Minibinder mutations against a Mur ligase C-terminal domain

The target is a Mur ligase C-terminal domain-containing protein from Verrucomicrobiota.

Target sequence: MAICAAHTVGVPLDKLATILPEFKGVRRRLEVRAEARGITLVDDFGHHPSALRESIAALRAKYPGRRLWALFEPRSNTTRRGVFQNELAQSLSAADGVYITEIARKDQIDPQMRLDPKKISDDIRKAGRESFYLPGPDEILKDILPRLKSGDVVAVFTNGSFGGLVEKLADALTK

Starting binder: GNHNGGDDDELEEEIERLDDRIADLYDMGYMIIQDLEEQAENGEEIDERLVQLLIFLIRRIRYLNAERRRVEAAQ

The predicted pose of the binder on its target:
Amino acid sequence: MAICAAHTVGVPLDKLATILPEFKGVRRRLEVRAEARGITLVDDFGHHPSALRESIAALRAKYPGRRLWALFEPRSNTTRRGVFQNELAQSLSAADGVYITEIARKDQIDPQMRLDPKKISDDIRKAGRESFYLPGPDEILKDILPRLKSGDVVAVFTNGSFGGLVEKLADALTK
Amino acid sequence: GNHNGGDDDELEEEIERLDDRIADLYDMGYMIIQDLEEQAENGEEIDERLVQLLIFLIRRIRYLNAERRRVEAAQ
């Protein structure tokens, strides 16, 4: 996320260049939760498409050449409501494989306003990446564990507990 | 389950409420940034009020992160 090509706007652009790093710096990000079997498990508060892109790019830079899984829980008010339907598919496609669940507290959102996570998964597959839409974290755990290989990075993106998925993955990997 | 304490459940619920609020503020901040970047790309004047709102959001997120740390420490 950069201010490109704008070089004649003085004070407000200087303020923006200062403020953007501060905004990004208040985010909980990219916490390593386990390293076992050659697999690195990372936890990240990112849920907005821009945050996902930034975190995936950072992981690509930190772990070059390693296969990257993105596990995503659509939980925030804007992500559950489909505001970022296309943008989420694009951001998550930067990973090598994606798991996405049903939206959190689905019954609180009118059906016609809901994010469509299955379509996001379908769109990611059309872009040439592995992608899975599953009902919840237990199904993700069961499906992803036999797929993981030494060298893999698994990034869990949520602003909540994701049903304890990070802890469950960490436990399974360190046994 | 082995669920013993309503206190632990209440603290976890408070953490989740704080995280939901923080996430909503992040969403607002990213939308403001998108608007500001579009203004710059189009050669428009940067809306100073959006900059001030972003500053306010940063302060609010820091406050809520501090509250979250206090709740975590109480566990």
């Amino acid at each position: 996320m950069a201010i490109c090509a704008a070089h004649t706007v003085g004070v407000p652009l200087d303020k923006l260049a200062t403020i953007l790093p501060e905004f990004k710096g208040v985010r909980r990000r990219l916490e390593v939760r386990a390293e076992a079997r050659g697999i690195t498990l990372v936890d990240d508060f990112g849920h907005h498409p821009s945050a996902l892109r930034e975190s995936i790019a950072a992981l690509r830079a930190k772990y070059p050449g390693r296969r990257l899984w993105a596990l995503f829980e659509p939980r925030s008010n804007t992500t559950r409501r489909g505001v970022f339907q296309n943008e989420l598919a694009q951001s998550l496609s930067a990973a090598d494989g994606v798991y996405i669940t049903e939206i959190a507290r689905k019954d609180q959102i009118d059906p016609q306003m809901r994010l469509d996570p299955k379509k996001i998964s379908d769109d990611i597959r059309k872009a040439g990446r592995e992608s899975f839409y599953l009902p919840g974290p237990d199904e993700i755990l069961k499906d992803i564990l036999p797929r993981l290989k030494s060298g893999d990075v698994v990034a869990v993106f949520t602003n909540g507990s994701f049903g304890g998925l990070v802890e469950k993955l960490a436990d399974a990997l360190t046994k | 389950g082995n669920h013993n304490g309503g206190d632990d459940d209440e603290l976890e619920e408070e953490i989740e409420r704080l995280d939901d609020r923080i996430a909503d503020l992040y969403d607002m901040g990213y939308m403001i940034i998108q608007d500001l970047e579009e203004q710059a790309e189009n050669g428009e004047e940067i809306d100073e009020r959006l900059v001030q709102l972003l500053i306010f959001l940063i302060r609010r997120i820091r406050y809520l992160n501090a509250e979250r740390r206090r709740v975590e420490a109480a566990q």

All structures and binding effects here are computed rather than measured.

The first candidate is p.Tyr30Arg. The binder's Tyr30, in helix 1, rests against target Phe23, His48, Ser50 and Ala51 and hydrogen-bonds to Glu54. The predicted call: much worse, so the starting design remains the reference. No reliable bound arrangement emerges. Probably a flexible, charged chain cannot replace the ring on this partly aromatic surface.

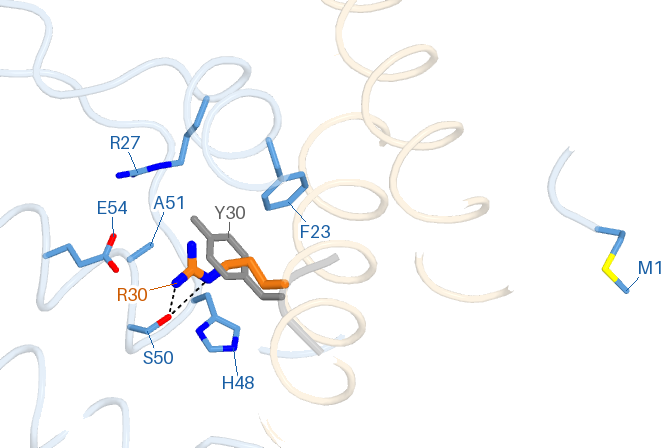
p.Tyr30Arg near target Phe23, His48 and Glu54, with the old side chain gray, the new one orange and target residues blue. Only one of the repeated predictions is pictured each time, with dashes for its possible hydrogen bonds; the text goes by what most predictions agree on, which may be fewer bonds.

Binder Asp24 touches and hydrogen-bonds to target Asn77, including its backbone. If we introduce p.Asp24Asn, what we expect to see is looser binding. The reference stays. Asparagine keeps the backbone bond but loses the one to the side chain, suggesting that a carboxylate is the better acceptor here.

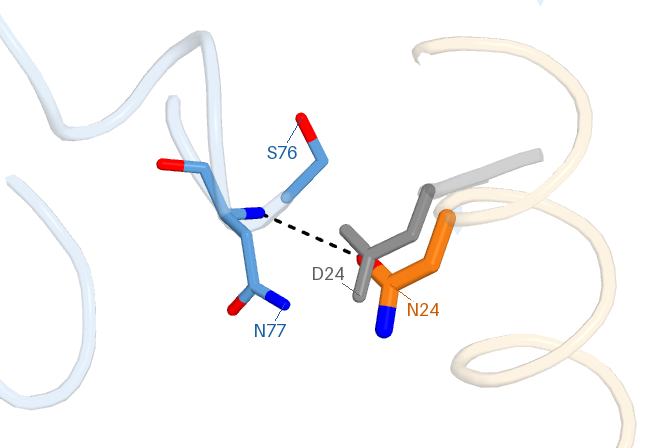
p.Asp24Asn beside target Ser76 and Asn77.

Binder Asp19 forms a salt bridge with target Arg28 and leans on Phe45. Incorporating p.Asp19Ile is predicted to reduce affinity, so it is dropped. The model cannot place this binder with confidence. Isoleucine cannot pair with arginine, which may explain the loss.

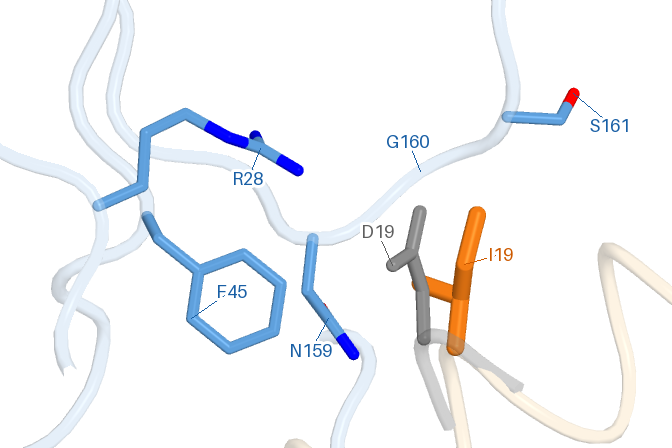
p.Asp19Ile near target Arg28 and Phe45.

Next come p.Leu54Trp, p.Ile61Leu and p.Arg68Glu, all in helix 2. Leu54 contacts target Ile19 and Phe23, Ile61 contacts target Val26, and Arg68 sits against the like-charged target Arg28. If these go ahead, the reference is predicted to remain the better binder. Trp54 reaches target Leu16, Ile19 and Leu20, Leu61 moves to Phe23, and Glu68 pairs with Arg27. Meanwhile binder Asp19 abandons target Arg28 and Phe45 for Arg27, and binder Leu36 loses target Leu16. These disruptions may outweigh the gains.

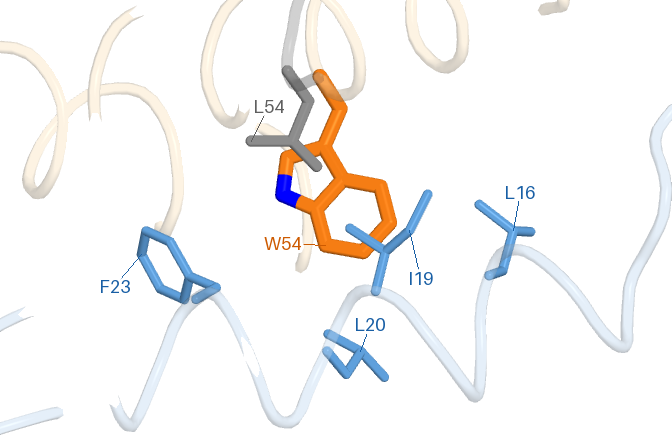
p.Leu54Trp among target Leu16, Ile19, Leu20 and Phe23.

Now take p.Ala23Leu, p.Ile33Glu and p.Ile55Ala. Ala23 lies against target Phe45, His47 and Asn159, Ile33 against target Leu20 and Phe23, and Ile55 against target Ile19. For the modelled complex, this is an affinity-enhancing change, and it becomes the reference. Leu23 spans target Phe45, His47, Arg75 and Ser76. Glu33 keeps the old packing and adds salt bridges to target Lys24 and Arg27, while Ala55 only grazes Ile19. Fuller packing and charge pairing plausibly offset the loss of binder Asp19's salt bridge, though no single mutation can be credited.

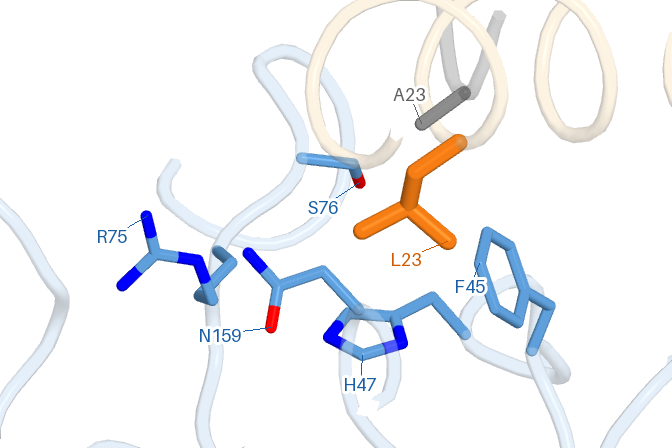
p.Ala23Leu among target Phe45, His47, Arg75 and Ser76.

Binder Glu16 forms a salt bridge with target Arg75. Introduced into this binder, p.Glu16Leu is predicted to be roughly neutral for binding, and the reference stays. Leucine merely brushes target Asn159 and Ser161. The bridge seems dispensable, perhaps because binder Asp20 also pairs with Arg75.

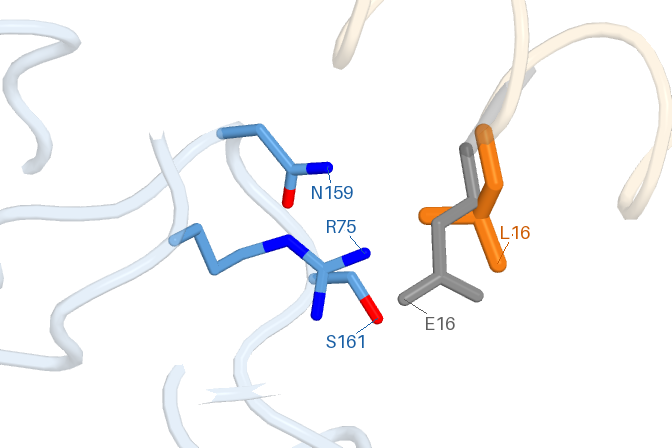
p.Glu16Leu near target Arg75, Asn159 and Ser161.

Another candidate combines p.Asp27His, p.Gly43Trp and p.Val51Met. Asp27 hydrogen-bonds to target Ser76 and touches Thr78, while the loop residue Gly43 and Val51 scarcely reach target Thr8 and Ile19, respectively. The predicted call: much worse, and the set is discarded. There is no dependable pose to inspect. Histidine may fit poorly among the target's hydroxyls, or tryptophan may strain the binder's loop.

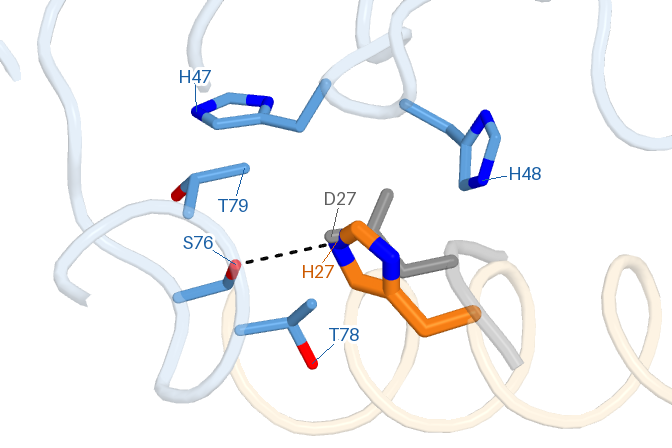
p.Asp27His near target His47, Ser76 and Thr78.

Consider p.Asp27Glu, p.Tyr30Glu and p.Asn65Phe. Asp27 meets target Ser76 and Thr78, Tyr30 contacts target Phe23, Arg27, His48 and Ala51, and Asn65 grazes target Val26. If we introduce these, we expect looser binding, so the reference holds. Glu27 adds hydrogen bonds to target Thr78, but Glu30 retains only Phe23 and His48, and Phe65 makes little contact. Binder Asp24 also loses its side-chain bond to target Asn77. That loss and the missing ring are plausible costs.

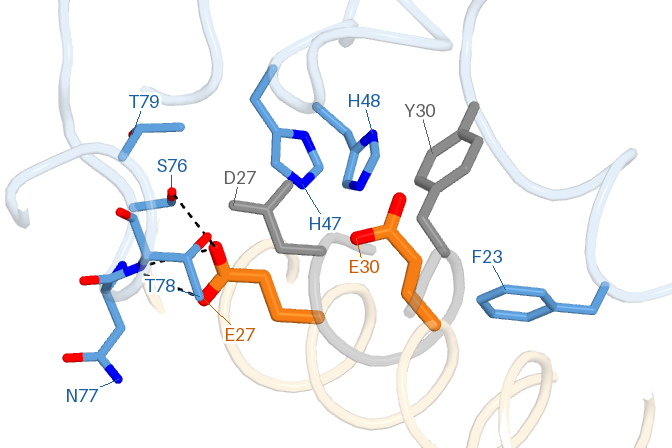
p.Tyr30Glu and p.Asp27Glu near target Phe23, His48, Ser76 and Thr78.

Binder Tyr26 touches target Val26, Arg27 and Phe45 and hydrogen-bonds to the Val26 backbone. Incorporating p.Tyr26Leu is predicted to boost affinity, making this the new reference. Leucine gives up the hydrogen bond and nestles against target Phe23, Arg27 and Phe45. A compact nonpolar side chain apparently fits better between the two phenylalanines.

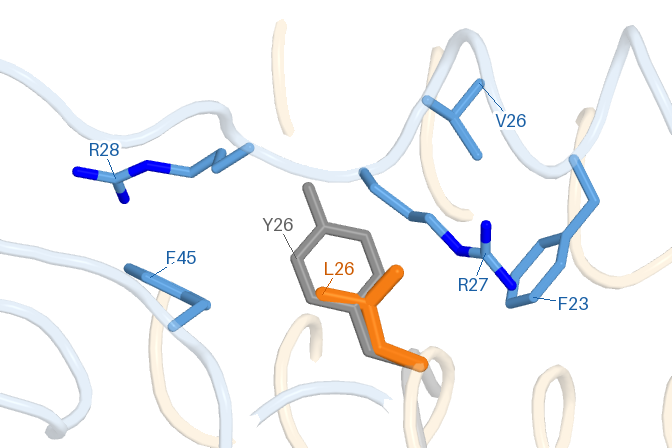
p.Tyr26Leu among target Phe23, Val26, Arg27 and Phe45.

Then come p.Glu16Ser, p.Glu48Lys and p.Ile58Tyr. Glu16 pairs with target Arg75, Glu48 pairs with target Lys15, and Ile58 sits against target Ile19, Glu22, Phe23 and Val26. If these go ahead, the reference is predicted to stay by far the better binder. No trustworthy placement results. Since Glu16 was replaceable earlier, repulsion at position 48 or crowding at 58 seems the likelier cause.

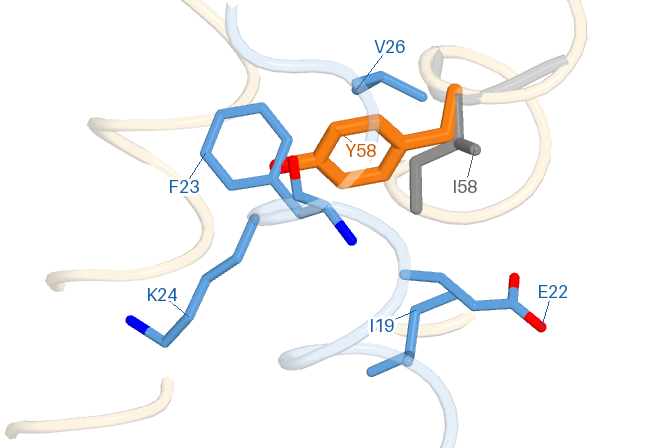
p.Ile58Tyr overlaid on the reference pose, near target Ile19, Glu22, Phe23 and Val26.

The next set is p.Glu33Asn, p.Leu54Trp and p.Ile61Tyr. Glu33 touches target Leu20 and Phe23 and pairs with Lys24 and Arg27. Leu54 and Ile61 cover target Ile19, Phe23 and Val26. For the modelled complex, this is a strongly affinity-reducing change, and it is set aside. The binding pose is uncertain, but Asn33 cannot form salt bridges, and the large rings may crowd helix 2 against the target.

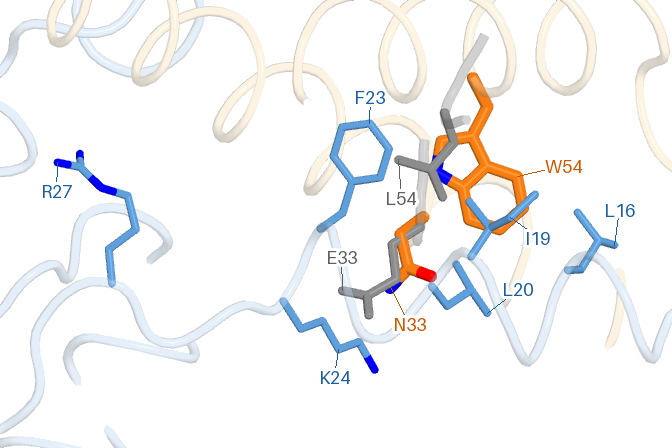
p.Glu33Asn and p.Leu54Trp near target Ile19, Leu20, Phe23, Lys24 and Arg27.

Now combine p.Leu23Asn, p.Tyr30Trp and p.Ile61Leu. Leu23 contacts target Phe45, His47, Arg75 and Ser76, Tyr30 contacts target Phe23, Arg27, His48 and Ala51, and Ile61 contacts target Val26. Introduced into this binder, the set is a large predicted setback and is not kept. Asn23 touches only target Ser76 and Asn159. Trp30 gains Ser50 but loses Phe23 and the hydrogen bond to Arg27, while Leu61 adds Phe23. Binder Asp19 and Ile22 also leave target Phe45, so uncovering that ring may be costly.

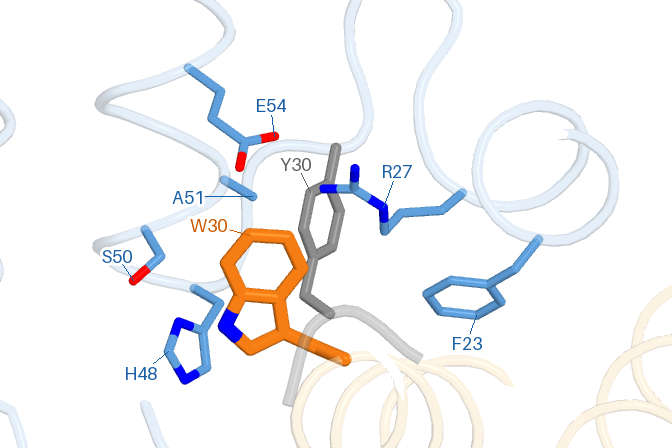
p.Tyr30Trp among target Phe23, Arg27, His48 and Ala51.

Take p.Asp9Arg, p.Glu37Leu and p.Ala40His. Asp9 has no lasting target contact, while Glu37 and Ala40 just skim target Leu20 and Leu16, respectively. The predicted call: better, and this becomes the reference. Leu37 settles on target Leu20 and His40 on Leu13 and Leu16, while Arg9 still makes no steady contact. Binder Asp27 and Gln34 pick up target Thr79 and Ser50, although Glu33 loses Lys24. Covering more of the leucine-rich patch is the likely benefit.

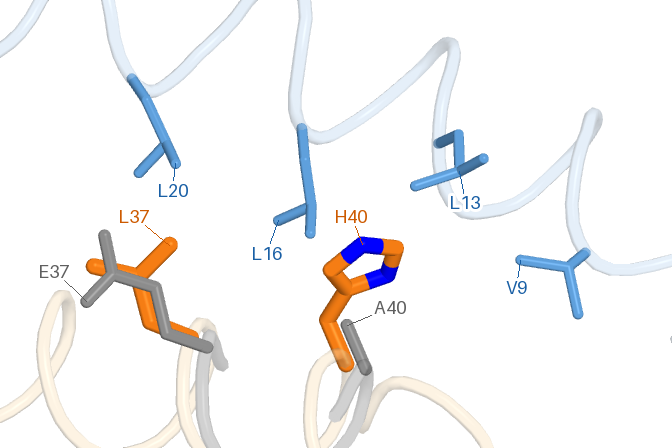
p.Ala40His and p.Glu37Leu beside target Leu13, Leu16 and Leu20.

Another combination is p.Glu16Arg, p.Leu37Gln and p.His40Lys. Glu16 pairs with target Arg75, while Leu37 and His40 cover target Leu13, Leu16 and Leu20. If we introduce these, we expect much looser binding, so the reference stands. The model finds no convincing complex. Arg16 could repel target Arg75, and glutamine and lysine probably suit the leucine patch poorly.

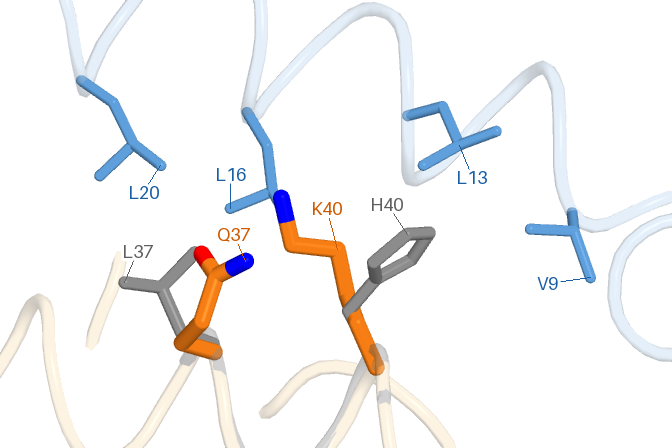
p.His40Lys and p.Leu37Gln overlaid on the reference pose, near target Leu13, Leu16 and Leu20.

Consider p.Leu23Gly, p.Gln34Asp and p.Arg68Gln. Leu23 lies against target Phe45, His47, Arg75 and Ser76, Gln34 touches target Ser50, and Arg68 is near target Arg28. Incorporating these is predicted to reduce affinity, leaving the reference in place. Asp34 and Gln68 hydrogen-bond to target Ser50 and Arg28, but Gly23 makes only a backbone bond to His47. Binder Asp20 and Asp27 lose hydrogen bonds too. Glycine likely leaves a gap and may loosen the helix.

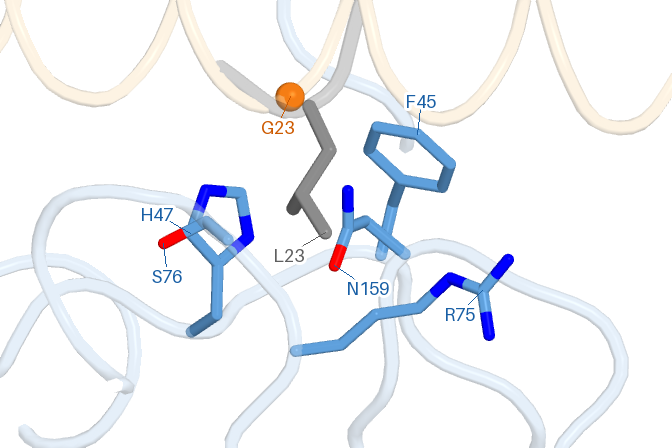
p.Leu23Gly near target Phe45, His47, Arg75 and Ser76.

The best design overall carries p.Asp9Arg, p.Ala23Leu, p.Tyr26Leu, p.Ile33Glu, p.Glu37Leu, p.Ala40His and p.Ile55Ala. It is predicted to bind far better than the start, with a confidently modelled interface.

Final binder: GNHNGGDDRELEEEIERLDDRILDLLDMGYMIEQDLLEQHENGEEIDERLVQLLAFLIRRIRYLNAERRRVEAAQ

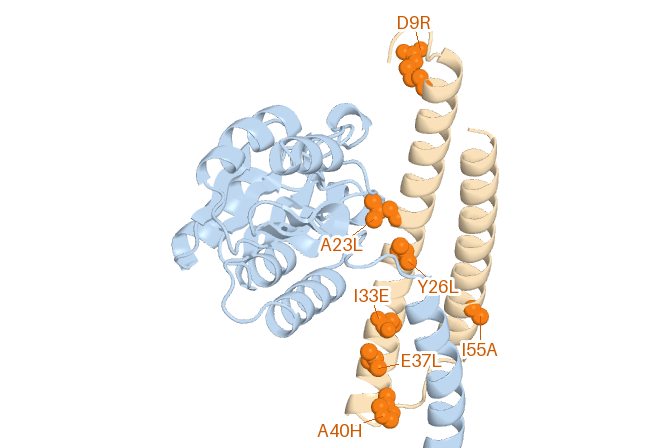
The whole final complex, with the target pale blue, the binder pale orange and side chains that differ from the start as orange spheres.

The predictions favor a binder that covers the target's nonpolar surface and meets its basic and polar residues with acids. Helix 1 carries most of the interface. It wants leucine at 23 and 26 around target Phe45, tyrosine at 30 between target Phe23 and His48, and Leu37 and His40 over the leucine patch. Binder Asp19, Asp20 and Glu33 face target arginines, while Asp24 and Asp27 hydrogen-bond around target Ser76 and Asn77. In helix 2, the favored designs keep aliphatic residues at 54, 58 and 61 and Glu48 opposite target Lys15.

The predictions disfavor replacing binder Tyr30 or removing the charge at 19 or 24. They also argue against glycine or asparagine at 23, large rings on helix 2's contact face, and positive charges at 16 or 48, though these were tried only in combinations.